Biochemist: The surface this binder covers spans strands, loops and helices of the outer membrane lipoprotein Blc, from Pseudomonadota.

The target sequence is: MTSPTPLRTSSTRLQGARSLVLSLGLAGALFVGTAQAQTAAPAPLATVPSVDLERYMGRWYEIARFPNRFQKDCSGPATADYLLQPGGRVQVTNRCPQADGKTDEAIGEARRVGEAGSPRLEVRFAPAWLSWLPMVWGNYWVIDLDPAYTLAVVSEPKREFLWVLARQPQVDAATWEALMARLRAQGFDLARLKPAGPTPGAPARP

The starting minibinder, of 67 residues, is: MPYVPKELLDFYKKADKKFDENGELLGDVDEEVEEVIEEMEDFDDEYGEFAEIAAAIREMVERIRNR

Computed backbone of the complex, before any changes:
Amino acid sequence: MTSPTPLRTSSTRLQGARSLVLSLGLAGALFVGTAQAQTAAPAPLATVPSVDLERYMGRWYEIARFPNRFQKDCSGPATADYLLQPGGRVQVTNRCPQADGKTDEAIGEARRVGEAGSPRLEVRFAPAWLSWLPMVWGNYWVIDLDPAYTLAVVSEPKREFLWVLARQPQVDAATWEALMARLRAQGFDLARLKPAGPTPGAPARP
Amino acid sequence: MPYVPKELLDFYKKADKKFDENGELLGDVDEEVEEVIEEMEDFDDEYGEFAEIAAAIREMVERIRNR
């Protein structure tokens, strides 16, 4: 049973065709094609060209981060202590001060990914007997680092995590503002960023 | 600094008491070992990474049970 209704709808379709022709004649569709959102995948996250691991070792204070479901309990600035080990491995000791005066501590191992000088590392906190599992290694990409090794930014390929690390618990306002400009230029949403302690430019801890 | 979720870190500490450096149990498979694995399997895991770790540990435990 042919539905002549579609053919009557064809009459409507002919009227619609006239309407479509008029729409095309307005050339508005051409602007729609050029105005379609640029939904290209985000550019791959750029890193610093290289990292000298010996210079990178020692204590870093976490002075800001993106909020994440994993870091909920520190009452003060978290620290990371990096110690170079035989074979180029790095002992990682993360410390999180608690309100009760105790400090939570996580000990892990970092390793360089790629050639010497690579700014990309991986960090494991799982026991060594799980180190054969690829998923226990988290990405540690150094994406910003000053020539004096006093201010660093760490992220990972998806830009879901961001940590600002400094040799002191605070940095001055000018240094902070310059860093924010660089991170914004890399496509980070700085509205997500939370300082871990006093505002930049304030005196070091009272 | 890369971070491990507290729940996962606590799991690692519990698991490390149960296995030696080669991944062999330091005792029998018991209810406490099963609870550790189940906690890991139930962990909220956007990318399924923790579920894969739990599955690997469960397979290790099953091999030990079947000896």
């Amino acid at each position: 049973m042919t539905s002549p209704t579609p053919l009557r709808t064809s009459s409507t379709r002919l009227q619609g065709a006239r309407s479509l022709v008029l729409s095309l004649g307005l050339a508005g569709a051409l602007f729609v094609g050029t105005a379609q959102a640029q939904t290209a995948a985000p550019a791959p996250l750029a890193t610093v060209p290289s990292v000298d691991l010996e210079r990178y070792m020692g204590r870093w204070y976490e002075i800001a981060r993106f909020p994440n479901r994993f870091q909920k309990d520190c009452s003060g600035p978290a620290t990371a202590d990096y110690l170079l080990q035989p074979g180029g491995r790095v002992q990682v000791t993360n410390r999180c001060p608690q309100a009760d005066g105790k400090t939570d501590e996580a000990i892990g191992e970092a390793r360089r990914v790629g050639e010497a000088g690579s700014p990309r590392l991986e960090v494991r906190f799982a026991p060594a007997w799980l180190s054969w599992l690829p998923m226990v290694w988290g990405n540690y990409w150094v994406i910003d680092l000053d020539p004096a090794y006093t201010l660093a930014v760490v992220s990972e390929p998806k830009r879901e995590f961001l940590w600002v690390l400094a040799r002191q618990p605070q940095v001055d306002a000018a240094t902070w503002e310059a860093l924010m400009a660089r991170l914004r230029a890399q496509g980070f949403d700085l509205a997500r960023l939370k300082p871990a302690g006093p505002t930049p430019g304030a005196p070091a801890r009272p | 600094m890369p971070y491990v979720p507290k729940e996962l870190l606590d799991f690692y500490k519990k698991a490390d008491k149960k296995f030696d450096e080669n991944g062999e149990l330091l005792g029998d498979v018991d209810e406490e070992v099963e609870e550790v694995i189940e906690e890991m399997e139930d962990f909220d895991d956007e990318y399924g990474e923790f579920a894969e770790i739990a599955a690997a540990i469960r397979e290790m435990v099953e091999r030990i049970r079947n000896r």

Structural biologist: The binder's N-terminal loop lies against the target's strands, while its first and third helices flank a hydrophobic stretch from target Phe125 to Val136. All structures and binding verdicts here come from computation, not experiment.

Biochemist: What does Pro2→Tyr + Lys13→Thr do to the binder?

Structural biologist: That candidate is predicted to be very harmful, with no reliable pose. Pro2 normally rests on target Val123 and Tyr140 and hydrogen-bonds through its backbone to Asn94, while Lys13 only grazes target Glu105. Tyrosine may be too bulky there, but the replacements aren't separated.

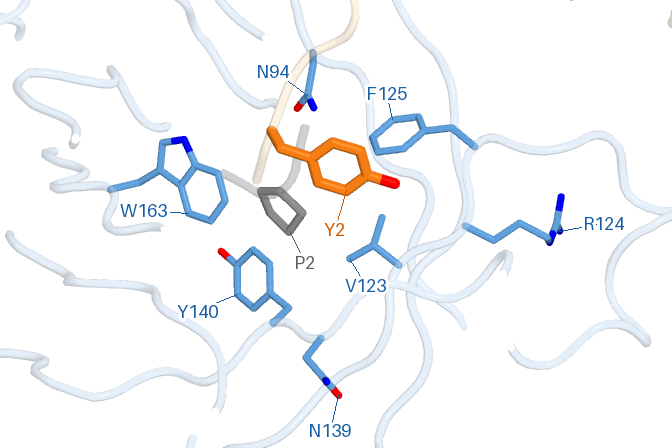
Pro2→Tyr overlaid on the starting pose near target Asn94, Val123 and Tyr140, with the old side chain gray, the new one orange and target residues blue. Dashes in these pictures mark polar contacts in a single prediction; the text follows the consensus of the predictions, so the two can differ.

Biochemist: And Pro2→Tyr + Glu62→Lys?

Structural biologist: The prediction is again very harmful, and the binder cannot be placed confidently. Binder Glu62 has no stable contact to lose, so suspicion falls on the shared tyrosine.

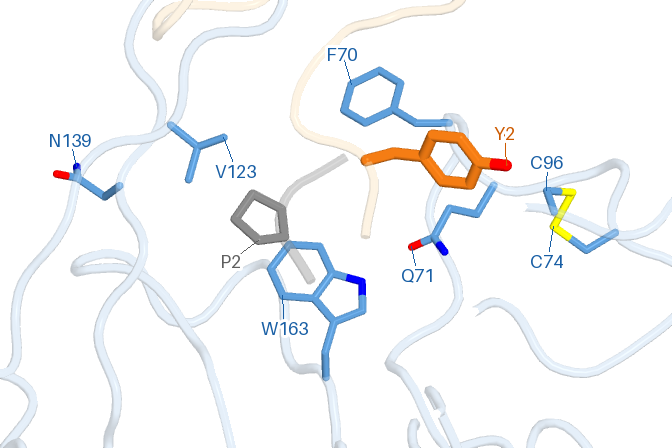
Pro2→Tyr overlaid on the starting pose near target Phe70, Val123 and Trp163.

Biochemist: What about Asp45→Tyr + Ile57→Trp?

Structural biologist: It is predicted to be severely harmful, leaving the pose uncertain. Asp45 is in a loop without lasting target contacts, whereas Ile57, in the third helix, sits against target Leu130. An indole might not fit that space.

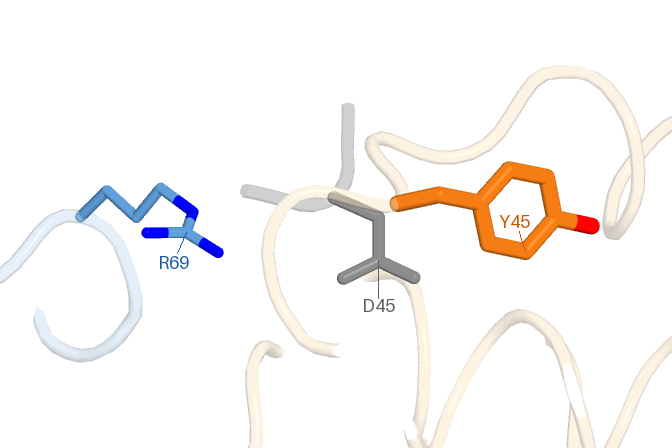
Asp45→Tyr overlaid on the starting pose near target Arg69.

Biochemist: How does Pro2→Leu + Ile57→Phe fare?

Structural biologist: This too is predicted to be very harmful, and no dependable pose emerges. Both positions touch hydrophobic target residues, so either could be responsible, although a ring at 57 recurs.

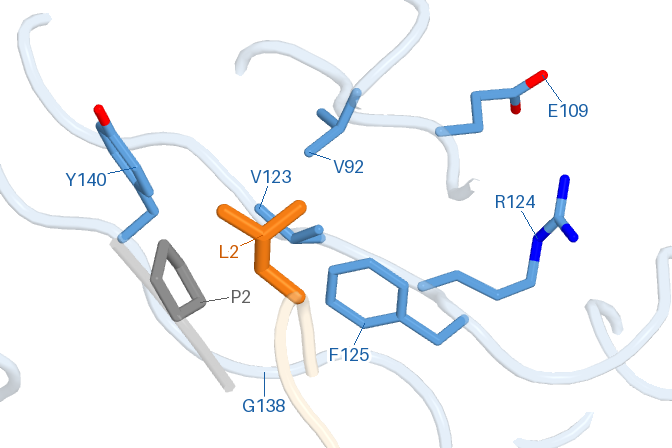
Pro2→Leu overlaid on the starting pose near target Val123, Gly138 and Tyr140.

Biochemist: And Pro2→Leu + Asp30→Glu?

Structural biologist: This pair is predicted to be helpful and becomes the incumbent. Leu2 keeps proline's contacts and adds target Gly138 and Trp163, perhaps filling the hydrophobic space more fully. The pose shifts, and binder Ile53 loses target Val136. Position 30, in the second helix, has no stable contact either way, so leucine is the likelier contributor, though it isn't isolated. Its acceptance also points to Phe57 as the previous candidate's problem.

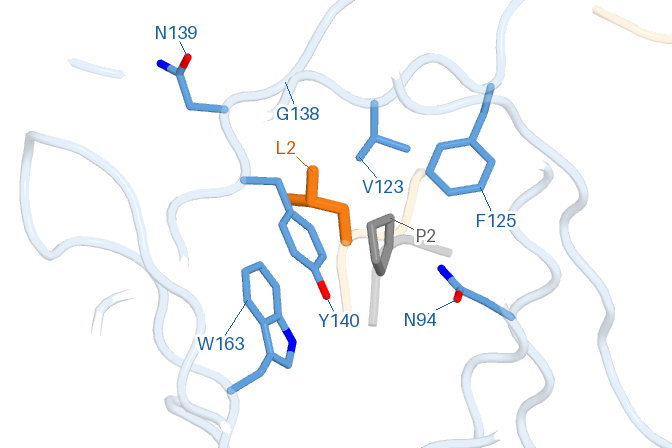
Pro2→Leu among target Asn94, Val123, Gly138, Tyr140 and Trp163.

Biochemist: From that incumbent, what does Tyr12→Leu + Tyr47→Asp do?

Structural biologist: It is predicted to be very harmful, with no trustworthy pose. Tyr12, in the first helix, spans target Phe125, Ala126, Pro127 and Leu130, and Tyr47, in a loop, leans on target Arg69. Losing either broad ring could cost packing.

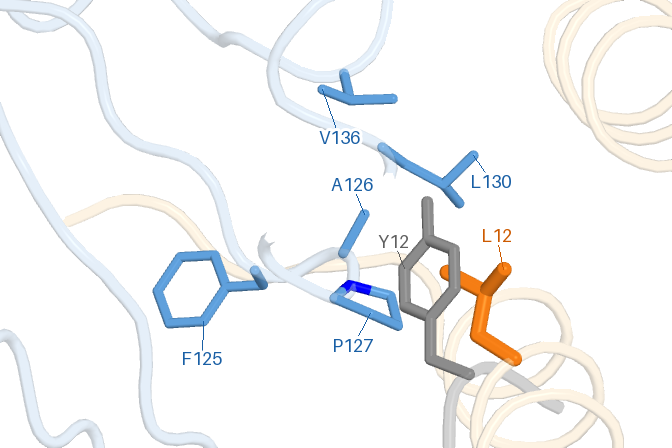
Tyr12→Leu beside target Phe125, Ala126, Pro127 and Leu130.

Biochemist: What about Gly48→Glu + Glu52→Lys?

Structural biologist: These are predicted to be harmless, without any gain, so the incumbent stays. Loop position 48 remains unengaged, and 52, in the third helix, brushes target Met135 with either charge, suggesting that charge matters little there. Binder Leu2 loses target Tyr140 at no evident cost.

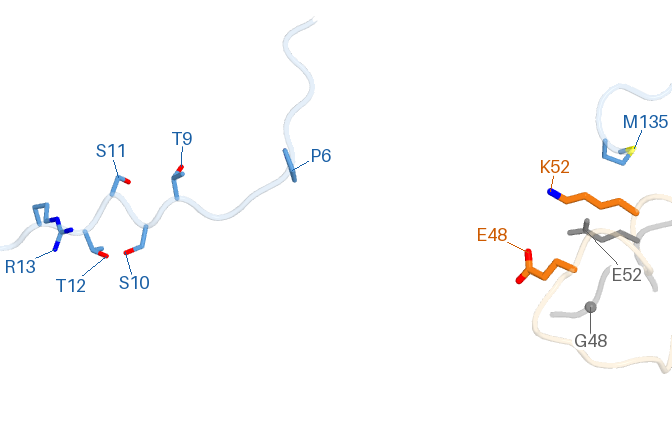
Gly48→Glu + Glu52→Lys near target Met135 and the stretch from Thr9 to Arg13.

Biochemist: And Pro5→Phe + Tyr47→Ser?

Structural biologist: The combination is predicted to be strongly harmful. Phe5 retains proline's contact with target Phe70 and adds Arg69, which little Ser47 now hardly reaches. The pose shifts, and binder Met1 leaves target Ala78, Thr79 and Ala80 for Phe70, Phe161 and a backbone hydrogen bond with Asn139. Those new contacts apparently don't compensate.

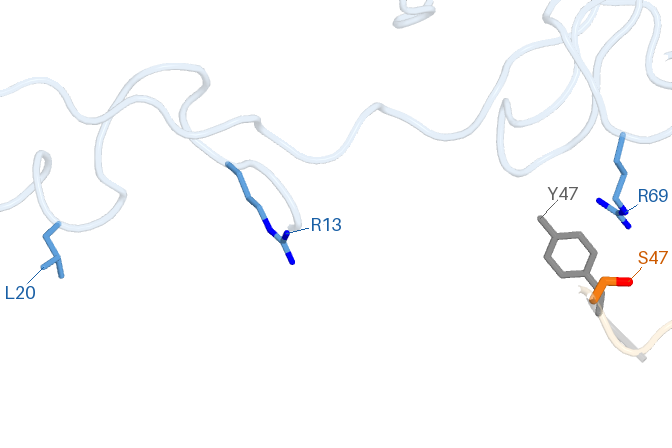
Tyr47→Ser near target Arg13, Leu20 and Arg69.

Biochemist: How about Met1→Ser + Asp16→Ile?

Structural biologist: That is predicted to be very harmful. Met1 nestles against target Ala78, Thr79, Ala80 and Asn94, with a backbone hydrogen bond to Trp163; serine offers only a backbone bond to target Tyr82. Asp16 touches target Pro127 and hydrogen-bonds to Trp129, and isoleucine does neither. Binder Ile53 regains target Val136 in a shifted pose, but two likely anchors are lost together.

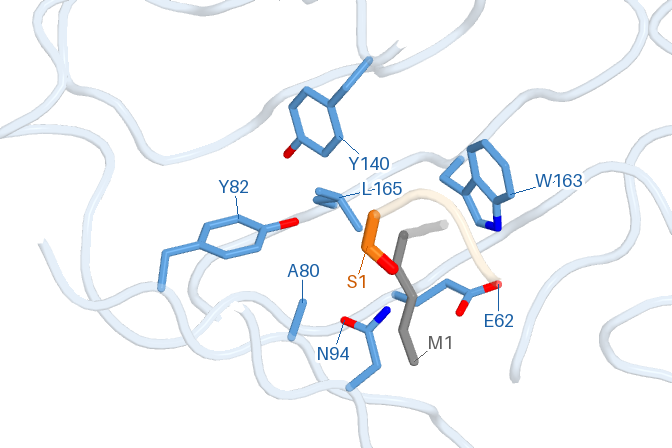
Met1→Ser near target Ala80, Tyr82, Asn94 and Trp163.

Biochemist: What happens with Leu2→Tyr + Tyr12→His?

Structural biologist: The pair is predicted to be severely harmful, and the placement becomes unreliable. Tyrosine may again crowd the space by target Val123 and Trp163, while histidine offers a smaller, more polar ring to the patch around target Phe125.

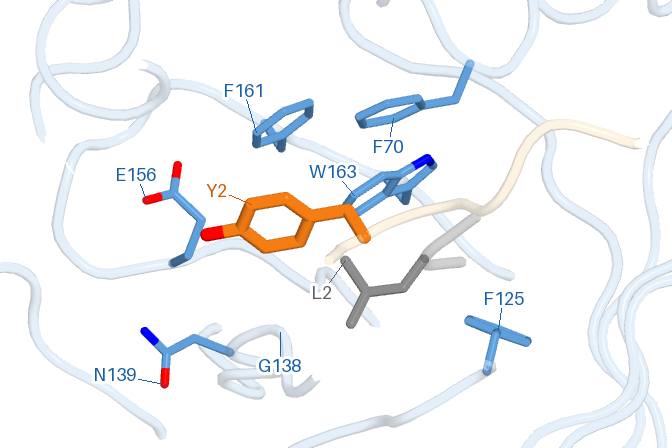
Leu2→Tyr overlaid on the incumbent's pose near target Phe125, Gly138 and Trp163.

Biochemist: And Tyr12→Phe + Ala15→Glu?

Structural biologist: Very harmful is the prediction, with no settled pose. Position 12 loses only a hydroxyl, but Ala15 lies against target Trp129, where a larger, charged side chain may fit poorly. We can't conclude that the hydroxyl matters.

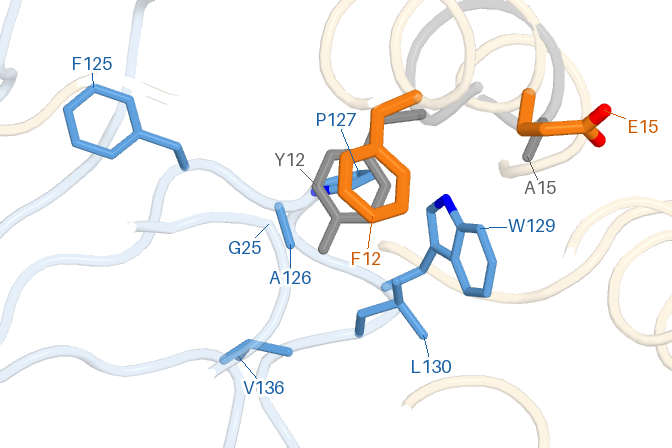
Tyr12→Phe + Ala15→Glu near target Phe125, Pro127, Trp129 and Leu130.

Biochemist: What about Glu21→Gln + Tyr47→Leu?

Structural biologist: This candidate is predicted to be harmless but no better, so it isn't kept. Loop position 21 skims target Trp129 before and after. Leu47 still rests on target Arg69, although the pose shifts and binder Met1 loses target Thr79. Nonpolar bulk seems sufficient at 47, and both aspartate and serine lack it.

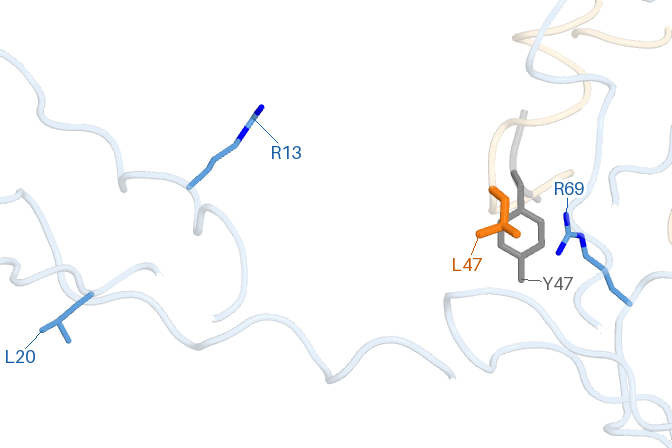
Tyr47→Leu near target Arg13, Leu20 and Arg69.

Biochemist: And Tyr3→Glu + Glu46→Ser?

Structural biologist: These replacements are predicted to be harmless too, and the incumbent stands. Glu3 keeps tyrosine's contact with target Gln71 but drops Asn94, and Ser46 gives up a faint touch on target Arg13. Binder Met1 gains a backbone hydrogen bond to target Glu62. The ring at 3 looks dispensable.

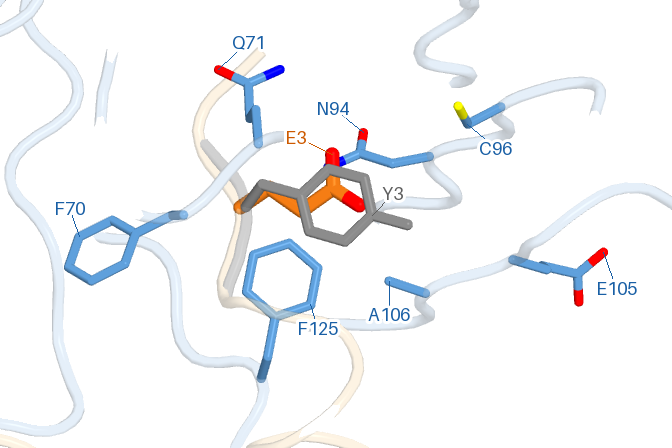
Tyr3→Glu near target Phe70, Gln71 and Asn94.

Biochemist: How does Tyr12→Val + Arg63→Glu do?

Structural biologist: It is predicted to be very harmful, with no credible pose. Arg63 only grazes target Trp132, so I suspect valine, which is probably too short to span target Phe125 to Leu130.

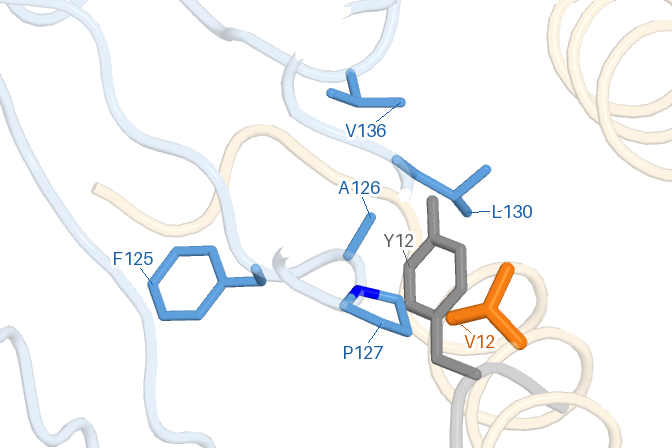
Tyr12→Val beside target Phe125, Ala126, Pro127 and Leu130.

Biochemist: What of Glu52→Asp + Ile57→Asn?

Structural biologist: That is also predicted to be very harmful, and the pose is undetermined. Position 52 only brushes target Met135 and tolerates lysine, so the likelier trouble is a polar amide replacing isoleucine against target Leu130. Aspartate, a poor helix former, could contribute.

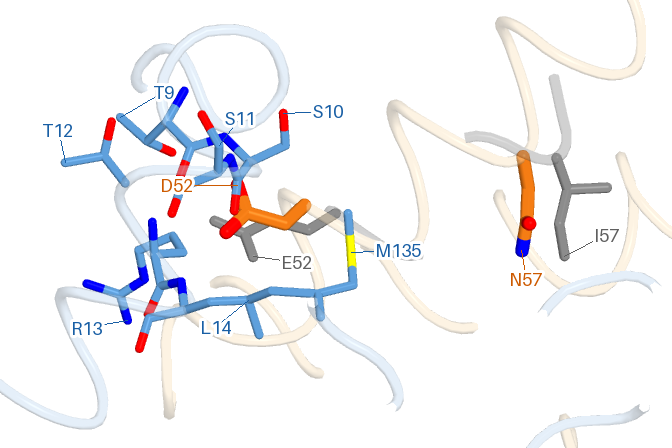
Glu52→Asp + Ile57→Asn overlaid on the incumbent's pose near target Arg13, Leu14 and Met135.

Biochemist: And Lys18→Tyr + Glu49→Tyr?

Structural biologist: This candidate is predicted to be helpful and takes over as incumbent. In the third helix, Glu49 forms a salt bridge with target Arg69; Tyr49 instead lies against target Met135 and hydrogen-bonds to its backbone. The pose shifts, with binder Ile57 gaining target Trp129 and Leu2 losing target Tyr140. Position 18 has no stable contact either way, so Tyr49's blend of packing and hydrogen bonding is the plausible, though unisolated, explanation.

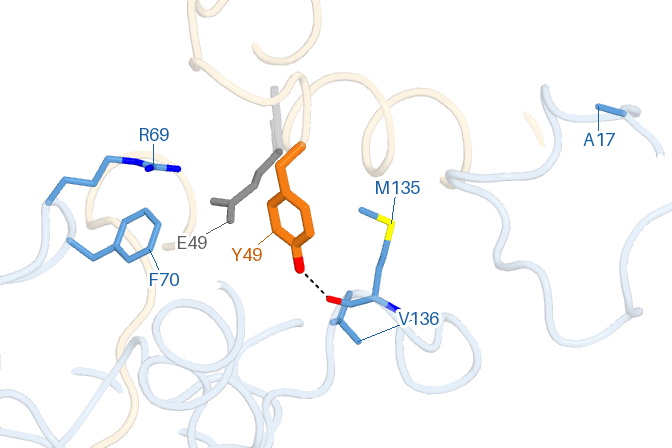
Glu49→Tyr near target Arg69, Phe70, Met135 and Val136.

Biochemist: What about Ala56→Ile + Met60→Ile?

Structural biologist: The pair is predicted to be harmless, with no real improvement, and isn't adopted. Ile56 keeps target Leu133 and adds Trp132, while Ile60 keeps target Trp129 but loses Trp132. The contact simply passes between helical neighbors, which may explain the tie.

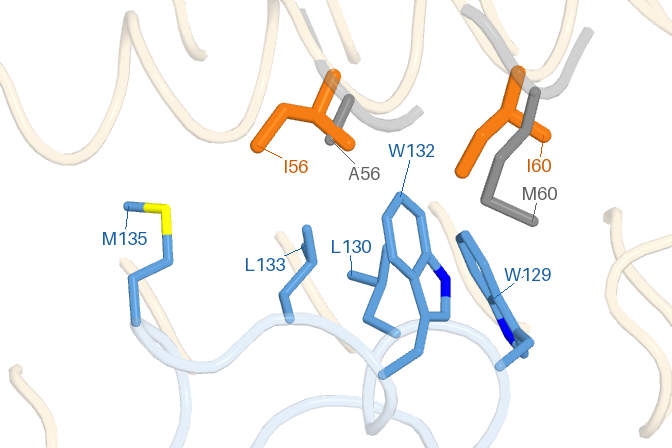
Ala56→Ile + Met60→Ile beside target Trp129, Trp132 and Leu133.

Biochemist: Which design is best overall?

Structural biologist: The one carrying Pro2→Leu + Lys18→Tyr + Asp30→Glu + Glu49→Tyr. It is predicted to be far better than the start, with a confidently modelled interface.

Its sequence is: MLYVPKELLDFYKKADKYFDENGELLGDVEEEVEEVIEEMEDFDDEYGYFAEIAAAIREMVERIRNR

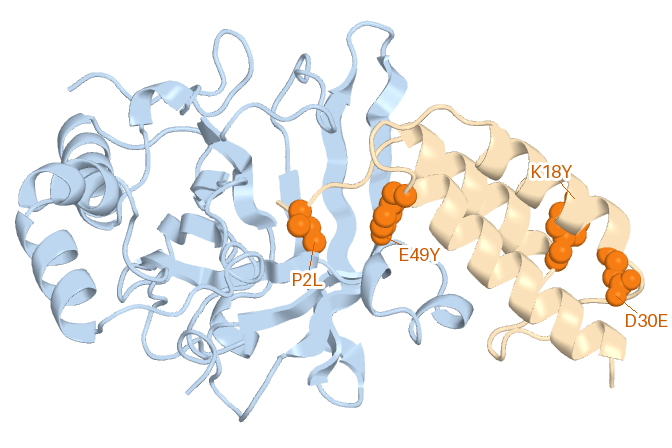
The final complex, with the target pale blue, the binder pale orange and side chains that differ from the start as orange spheres.

Biochemist: So what does this target want from a binder?

Structural biologist: The predictions favor two largely hydrophobic footholds, though paired replacements make individual assignments tentative. At the target's strands, they favor binder Met1 against Ala78 to Ala80, and binder Leu2 against Val123 and Trp163, bonding through its backbone to Asn94.

Along target Phe125 to Met135, they favor the broad ring of binder Tyr12, a small Ala15, a hydrogen-bonding Asp16, an aliphatic Ile57 and a Tyr49 that both packs and hydrogen-bonds. Binder position 47 suits tyrosine or leucine against target Arg69, while 3, 52, 56 and 60 allow some latitude.

They disfavor tyrosine at 2, aromatic or polar residues at 57, shrinking 1 or 12, small polar residues at 47, and probably a charge at 15.